# Computed redesign of a three-helix minibinder against the nucleotidase NT5C

## Starting design and its placement

The target was a bacterial 5' nucleotidase, deoxy (pyrimidine), type C protein (NT5C), possibly one domain of the full sequence. The binder was a 65-residue minibinder. All structures and binding effects reported here are model output, not laboratory measurements.

Target sequence: MKNTPHIPRLGIDIGRVLIAAEGANGADTAFIGGSLNDALNTPPYEGMFDAVAPLVKKFEGRVWLVSKCGPSVQAKSRAWLLHHRFFERTGMAPGNLRFCLQRPQKADHCRELGITHFIDDRADVLHHLKGIVPNRYLFGPQRKPVMDTNLVLLPAWKDAAALVN

Starting binder sequence: MSVQFQIILVLIFKLQGGDLKEAAKALKREAKKNKLSDDEIEDIIDKVKQLFDADSVKEFLKYLN

Here is the predicted structure of the unmutated complex.
Amino acid sequence: MKNTPHIPRLGIDIGRVLIAAEGANGADTAFIGGSLNDALNTPPYEGMFDAVAPLVKKFEGRVWLVSKCGPSVQAKSRAWLLHHRFFERTGMAPGNLRFCLQRPQKADHCRELGITHFIDDRADVLHHLKGIVPNRYLFGPQRKPVMDTNLVLLPAWKDAAALVN
Amino acid sequence: MSVQFQIILVLIFKLQGGDLKEAAKALKREAKKNKLSDDEIEDIIDKVKQLFDADSVKEFLKYLN
């Protein structure tokens, strides 16, 4: 039997989840190696707005962005969200955004916010949320076989309405 | 890129570093330099409110007075 908290609260990663992945050199390459203009020109992930806005309604506004990255990527991410009118277009509450520098701090944010559902493109990140976040969703294409059978696979945003409950 | 967006970028870097007083000074300086109306300043503040936690924003606003 699944232990679900009474009040569902959704956390969503930013890189390669909200923002499309670009470049061949690893995660968030446009945001790490590129100019501010390169970062701003990085498109939203396919279907992201069409999926996240209904999720904000489904979770009754209890949705946060939670991301681990360095200060330059944090600034570019804030600028990106503003440039693409993310909060206006999704209805996500102002200020529902948390950054941290270290992976254990992402878990601390999830614990402090009472996050019950988390969407991230990295299986290793979701592994660190085991025992903290009951519903863990592995987003997008995966380079390696996914060995953790407790993750809910979320291959694309078009699948979110059916899978994220 | 608009002047307002450029100002917000400056504010983002200062607010991320926790330098709330310096962020307020920067907004005052840029508002005077660019002759921003009260409505334009309020719009910048509303966008900052989207990007930062409420406690940081509240403290930042105290320094603007």

In the starting model, two binder helices faced a largely helical patch of the target. From helix 1, binder Phe5 lay against target Leu40, Leu82 and His83, Ile8 against Leu82, Leu9 against Leu36, Ile12 against Ala75 and Arg78, and Phe13 against Ala75. The side chain of binder Gln16 hydrogen-bonded to the backbone of target Pro71 and Ala75 and also to Arg78, while packing on Gln74 and Ala75.

From helix 3, binder Lys47 packed on target Leu82 and Gln50 on Phe87, with a backbone-to-backbone hydrogen bond between Gln50 and target Gly95. The backbone of binder Leu51 hydrogen-bonded to target Arg78, and its side chain packed on Arg78 and Leu82. Binder Phe52, in the loop after the helix, covered Arg78. This design was the first incumbent, and each variant below was compared with the incumbent of its moment.

## Lys47 to Phe

This replacement changed a helix 3 residue whose side chain rested on target Leu82. The variant was predicted to diminish binding greatly, and the incumbent stayed. The model gave no trustworthy placement for Phe47, so no new contacts could be read. One plausible reason is that a bulky, uncharged ring was a poor substitute for a flexible, positively charged chain.

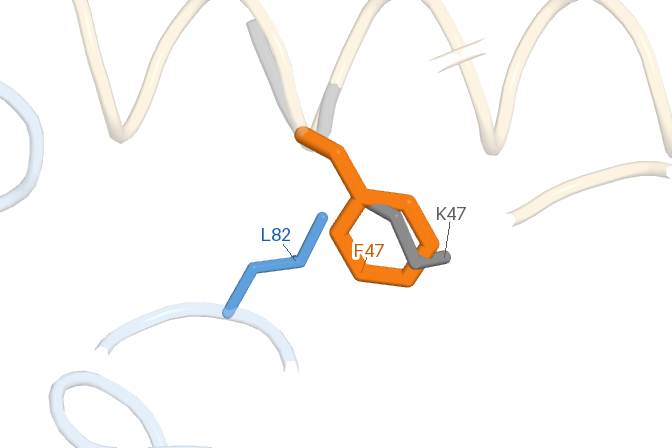
Lys47 to Phe beside target Leu82, with the old side chain in gray, the new one in orange and the target in blue. Only one of the repeated predictions is pictured each time, with dashes for its possible hydrogen bonds; only those that persist from model to model count as bonds in the text.

## Lys49 to Leu

Binder Lys49, also on helix 3, sat at the edge of the interface with only marginal contact to target Pro94 and Gly95. Replacing it with Leu was predicted to diminish binding greatly, so the incumbent was kept. Leu49 had no reliable modelled position. Such slight contacts do not explain so large a loss, though the removal of a positive charge may have contributed.

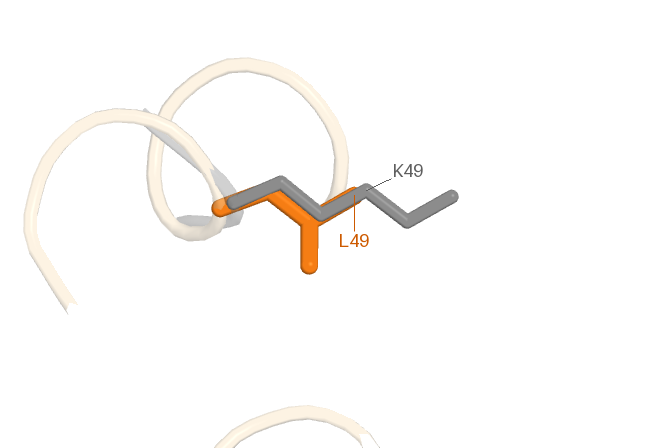
Lys49 to Leu, laid onto the earlier design's pose, with no target residue close enough to be drawn.

## Ile12 to Met

Ile12, on helix 1, packed against target Ala75 and Arg78. With Met in its place, the variant was predicted to boost binding, and it became the new incumbent. Met12 kept both contacts and added Ala79, perhaps because its side chain is longer. Helix 3 gained contacts too: binder Lys47 formed a salt bridge with target Glu88, Gln50 a hydrogen bond to Glu88, and Lys49 a backbone-to-backbone hydrogen bond with Gly95.

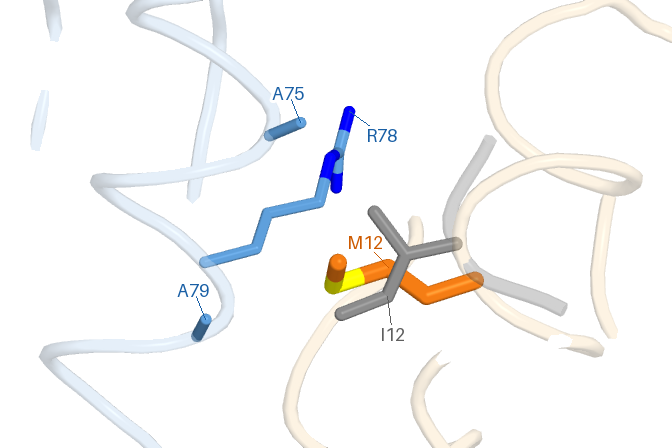
Ile12 to Met beside target Ala75, Arg78 and Ala79.

## Lys49 to Arg

In the incumbent, Lys49 met the target through its backbone, hydrogen-bonded to the backbone of target Gly95. The replacement with Arg was predicted to leave binding about the same, and the incumbent was retained. Arg49 made the same backbone contact. The likely reason is that the exchange preserved the positive charge and left the backbone link in place.

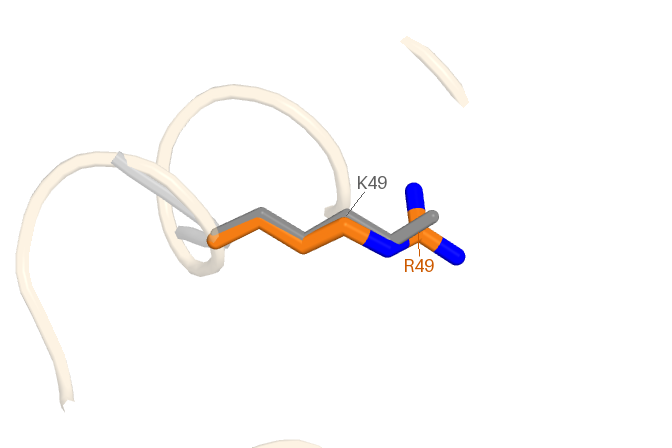
Lys49 to Arg, with no target residue close enough to be drawn.

## Phe5 to Tyr with Phe52 to Glu

Two replacements were made together. Phe5 packed on target Leu40, Leu82 and His83 from helix 1, while Phe52 packed on target Arg78 from the loop. The pair was predicted to diminish binding greatly, leaving the incumbent unchanged. Neither new side chain was placed with confidence. Both replacements added polarity where an aromatic hydrocarbon ring had been, which may have hurt, but this variant cannot divide the blame.

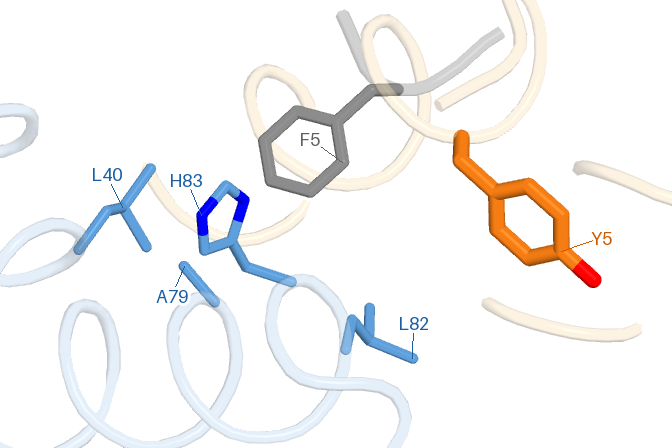
Phe5 to Tyr beside target Leu40, Ala79, Leu82 and His83.

## Phe13 to Glu with Ile45 to Val

Phe13, on helix 1, packed on target Ala75; Ile45, on helix 3, had no steady contact with the target. Changed together, they gave a variant that was predicted to boost binding, and it became the incumbent. Neither Glu13 nor Val45 held a steady target contact. Elsewhere, binder Phe5 gained packing on target Ala79 and Gln16 gained packing on Arg78, while Met12 lost Ala79. The Phe13 contact was evidently dispensable in this pairing, but the separate contributions of the two replacements remain unknown.

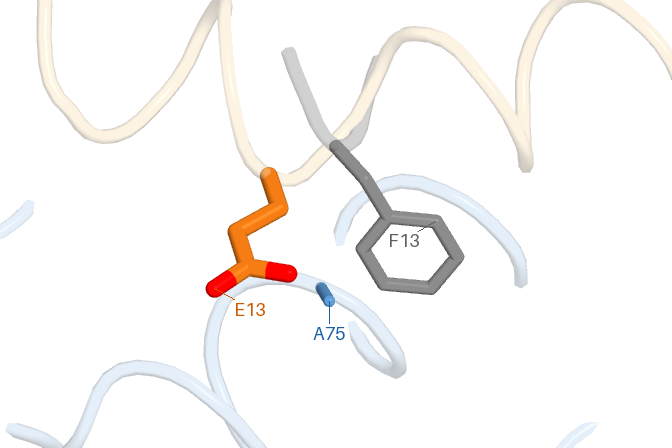
Phe13 to Glu beside target Ala75.

## Phe52 to Gln

Here the loop residue Phe52, packed on target Arg78, was replaced alone. The variant was predicted to diminish binding greatly, and the incumbent held its place. No dependable pose emerged for Gln52. The loss probably reflects the missing aromatic ring, since Gln is polar and offers no comparable surface to lie against Arg78.

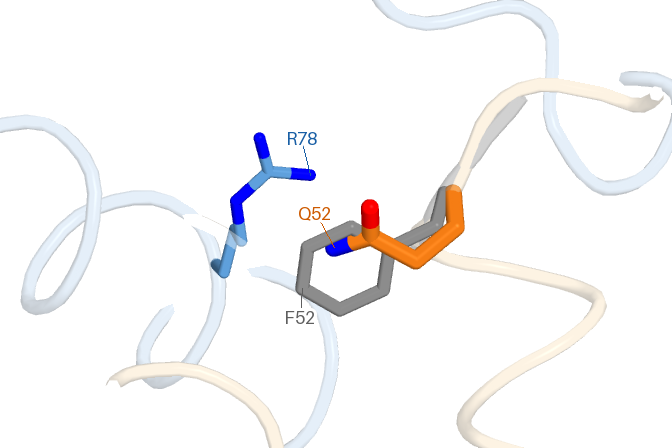
Phe52 to Gln beside target Arg78, laid onto the earlier design's pose.

## Leu51 to Met with Phe52 to His

Leu51 contributed a backbone hydrogen bond to target Arg78 and side-chain packing on Arg78 and Leu82; its neighbor Phe52 packed on Arg78. Replacing both was predicted to diminish binding greatly, so neither change was carried forward. The model was unsure where Met51 and His52 would sit. His is aromatic but smaller and more polar than Phe, a possible weakness, although the two effects cannot be separated here.

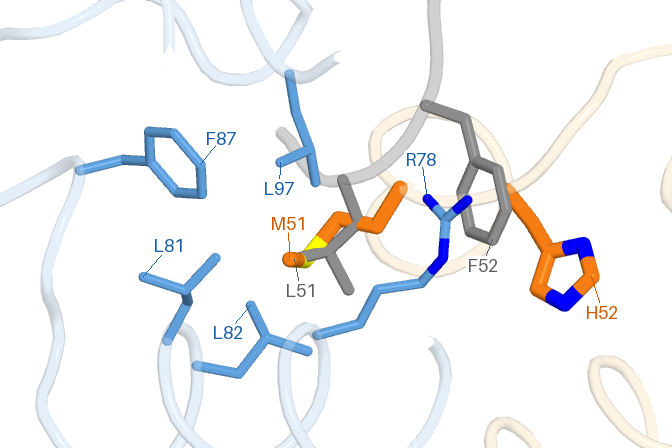
Leu51 to Met and Phe52 to His beside target Arg78, Leu81, Leu82, Phe87 and Leu97.

## Gln16 to Ala with Gln50 to Asp

Gln16 made side-chain hydrogen bonds to the backbone of target Pro71 and Ala75 and to Arg78, and packed on Gln74, Ala75 and Arg78. Gln50 packed on target Phe87, hydrogen-bonded to Glu88, and shared a backbone-to-backbone hydrogen bond with Gly95. The double variant was predicted to diminish binding greatly, and the incumbent survived. Neither new residue had a confident position. Ala16 could not form the side-chain hydrogen bonds, and Asp50 put a negative charge near Glu88; either could have contributed.

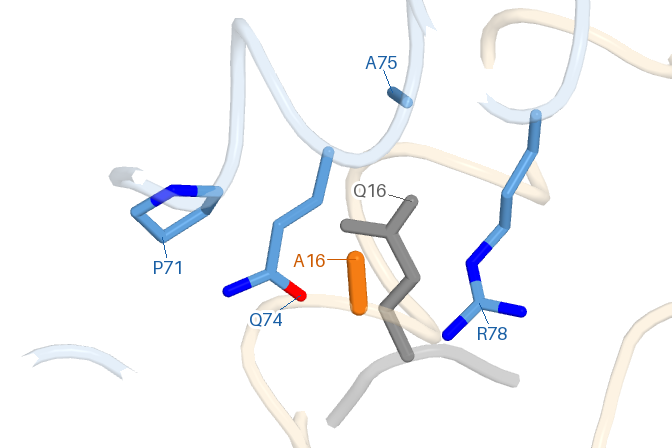
Gln16 to Ala beside target Pro71, Gln74, Ala75 and Arg78.

## Leu51 to Glu

This variant changed only Leu51, with its backbone hydrogen bond to target Arg78 and its packing on Arg78 and Leu82. It was predicted to diminish binding greatly, and the incumbent remained. No settled arrangement was found for Glu51. A charged side chain was probably a poor match for the greasy surface of Leu82, even with Arg78 nearby.

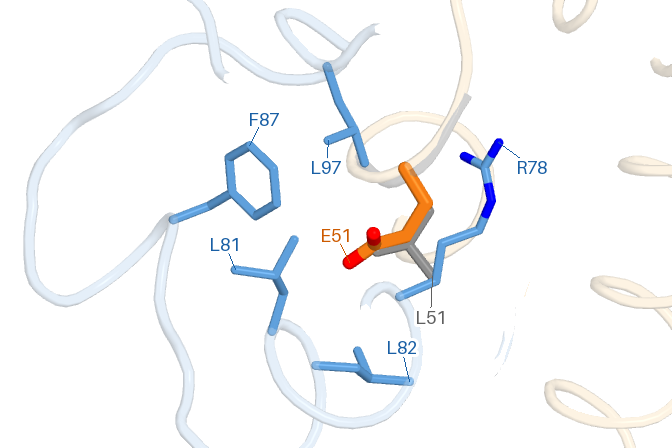
Leu51 to Glu beside target Arg78, Leu81, Leu82, Phe87 and Leu97, laid onto the earlier design's pose.

## Phe5 to Asp with Leu9 to Ile

Both replacements fell on helix 1. Phe5 packed on target Leu40, Ala79, Leu82 and His83, and Leu9 packed on Leu36. Together they were predicted to diminish binding greatly, and the incumbent was unchanged. The new residues could not be positioned reliably. A small, charged Asp among mostly nonpolar neighbors is the more obvious liability, but the variant does not isolate it from the Leu9 change.

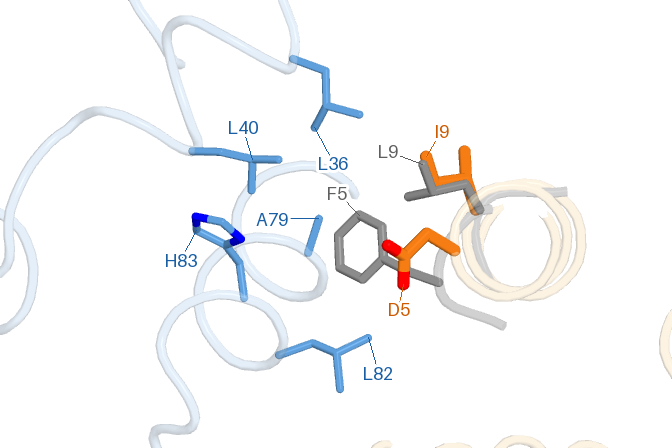
Phe5 to Asp and Leu9 to Ile beside target Leu36, Leu40, Ala79, Leu82 and His83, laid onto the earlier design's pose.

## Phe52 to Glu

The loop position was now given Glu by itself, in place of the Phe that packed on target Arg78. This variant was predicted to diminish binding greatly; the incumbent kept Phe52. Glu52 had no credible modelled contacts. Opposite charge toward Arg78 evidently did not make up for the lost ring, in line with the Gln52 result. It also showed that this replacement alone could cause a large predicted loss.

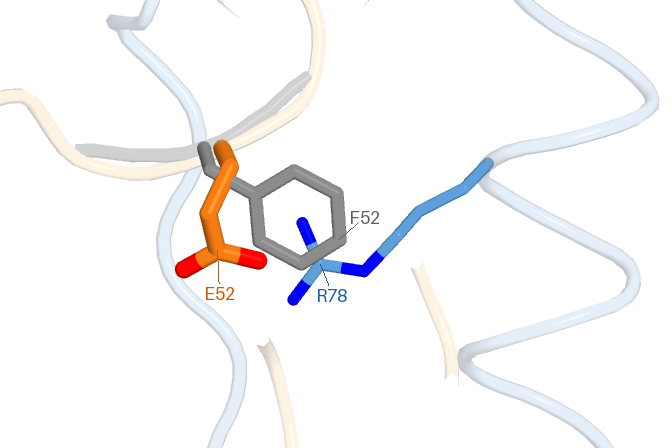
Phe52 to Glu beside target Arg78, laid onto the earlier design's pose.

## Gln50 to Gly

Gln50 packed on target Phe87, hydrogen-bonded to Glu88 and paired backbone to backbone with Gly95. Replacing it with Gly was predicted to diminish binding greatly, and the incumbent stood. The interface was no longer modelled with confidence. Gly has no side chain to pack on Phe87 or reach Glu88, and it tends to loosen helices, so either effect may have mattered.

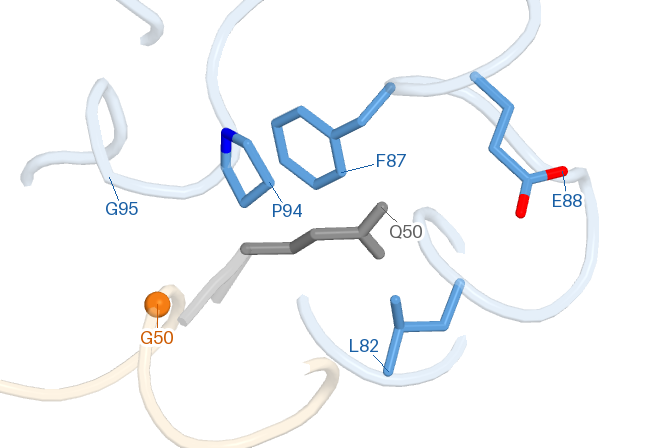
Gln50 to Gly beside target Leu82, Phe87, Glu88, Pro94 and Gly95.

## Met12 to Ile

Position 12 carried Met in the incumbent, packed on target Ala75 and Arg78. Replacing it with Ile was predicted to boost binding, and the variant became the incumbent. Ile12 touched the same two residues, while binder Leu51 lost its packing on target Leu82. The contacts therefore do not explain the gain. The preference at this position had reversed since the changes at positions 13 and 45, which suggests that it depends on the surrounding sequence.

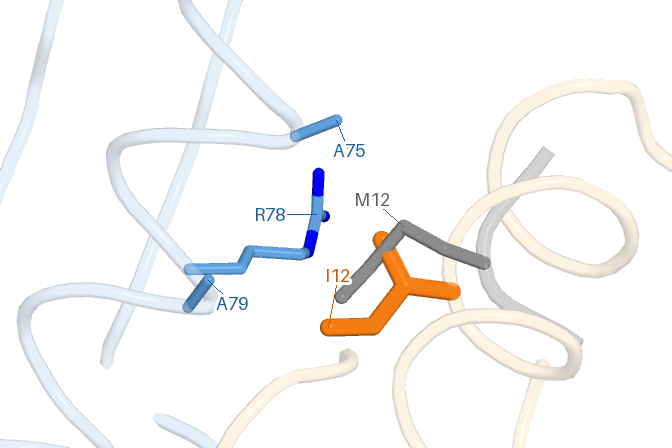
Met12 to Ile beside target Ala75, Arg78 and Ala79.

## Gln16 to Asp with Val48 to Ile

Gln16 held its hydrogen bonds to the backbone of target Pro71 and Ala75 and to Arg78, along with packing on Gln74, Ala75 and Arg78. Val48, on helix 3, had no steady target contact. The pair was predicted to diminish binding greatly, so the incumbent was kept. Asp16 packed on Arg78 and formed a salt bridge with it, but the other contacts were gone; Ile48 still touched nothing steadily. The shorter Asp probably gave up more than its charge returned, though a contribution from Ile48 cannot be excluded.

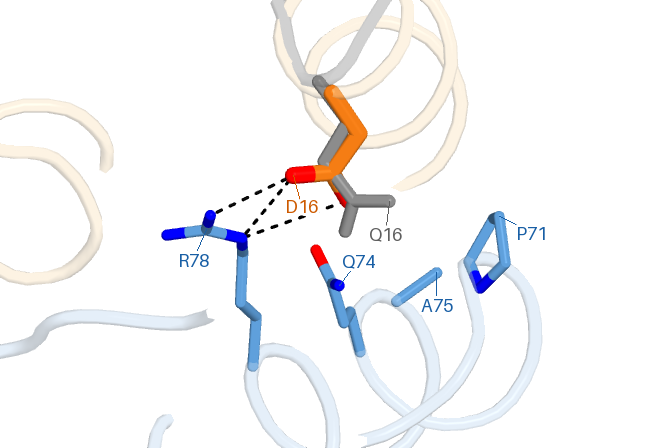
Gln16 to Asp beside target Pro71, Gln74, Ala75 and Arg78.

## Ile12 to Tyr

Ile12 packed on target Ala75 and Arg78. Its replacement with Tyr was predicted to diminish binding greatly, and the incumbent was not displaced. Tyr12 had no reliable pose. Its rigid, bulky ring was possibly too large for a site that had accepted both Ile and Met.

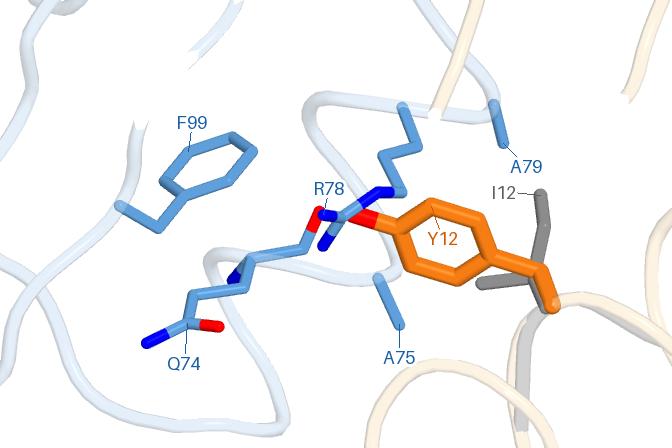
Ile12 to Tyr beside target Gln74, Ala75, Arg78, Ala79 and Phe99, laid onto the earlier design's pose.

## Final design

The best design overall was the Met12 to Ile variant. Because position 12 had returned to its original residue, the design differed from the start only by Phe13 to Glu and Ile45 to Val. It was predicted to boost binding greatly relative to the start, with a confidently modelled interface.

Final binder sequence: MSVQFQIILVLIEKLQGGDLKEAAKALKREAKKNKLSDDEIEDIVDKVKQLFDADSVKEFLKYLN

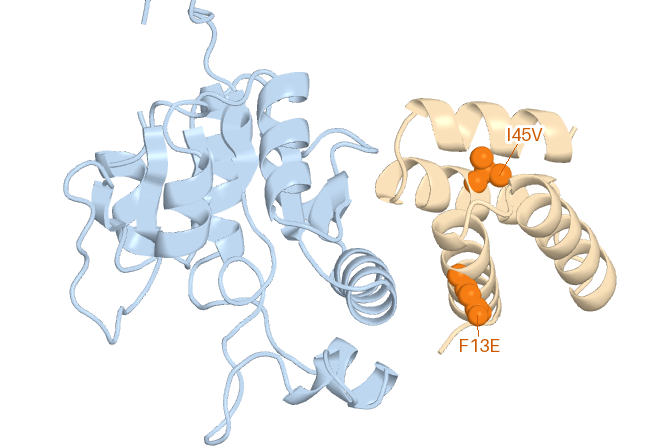
The whole final complex, with the target in pale blue, the binder in pale orange and the side chains that differ from the start as orange spheres.

## What this target wants from a binder

The predictions favor a nonpolar face on helix 1. Phe5, Ile8 and Leu9 covered target Leu36, Leu40, Leu82 and His83. Positions 5 and 9 were changed only in combinations, and Ile8 was never varied, so their individual importance is less certain. Position 12 favored a medium-sized aliphatic chain, Ile or Met depending on context, over Tyr. Position 13 did not need its Phe, at least when Ile45 also became Val.

Gln16 appeared to suit its site because one side chain served the target's Pro71 and Ala75 backbone as well as Arg78. Ala and Asp both accompanied large predicted losses, but always with a second change.

On helix 3, the predictions favor keeping Lys47, which reached target Leu82 and Glu88, and a positive charge at position 49, where Arg matched Lys but Leu did not. Gln50 served Phe87, Glu88 and Gly95, and Gly was a poor substitute. Leu51 should stay nonpolar: Glu failed alone, while Met was tested only alongside His52. Phe52 was the clearest requirement, since neither Gln nor Glu replaced its aromatic cover over Arg78. An acidic residue aimed at Arg78 was no remedy at position 16, 51 or 52 in the variants tested.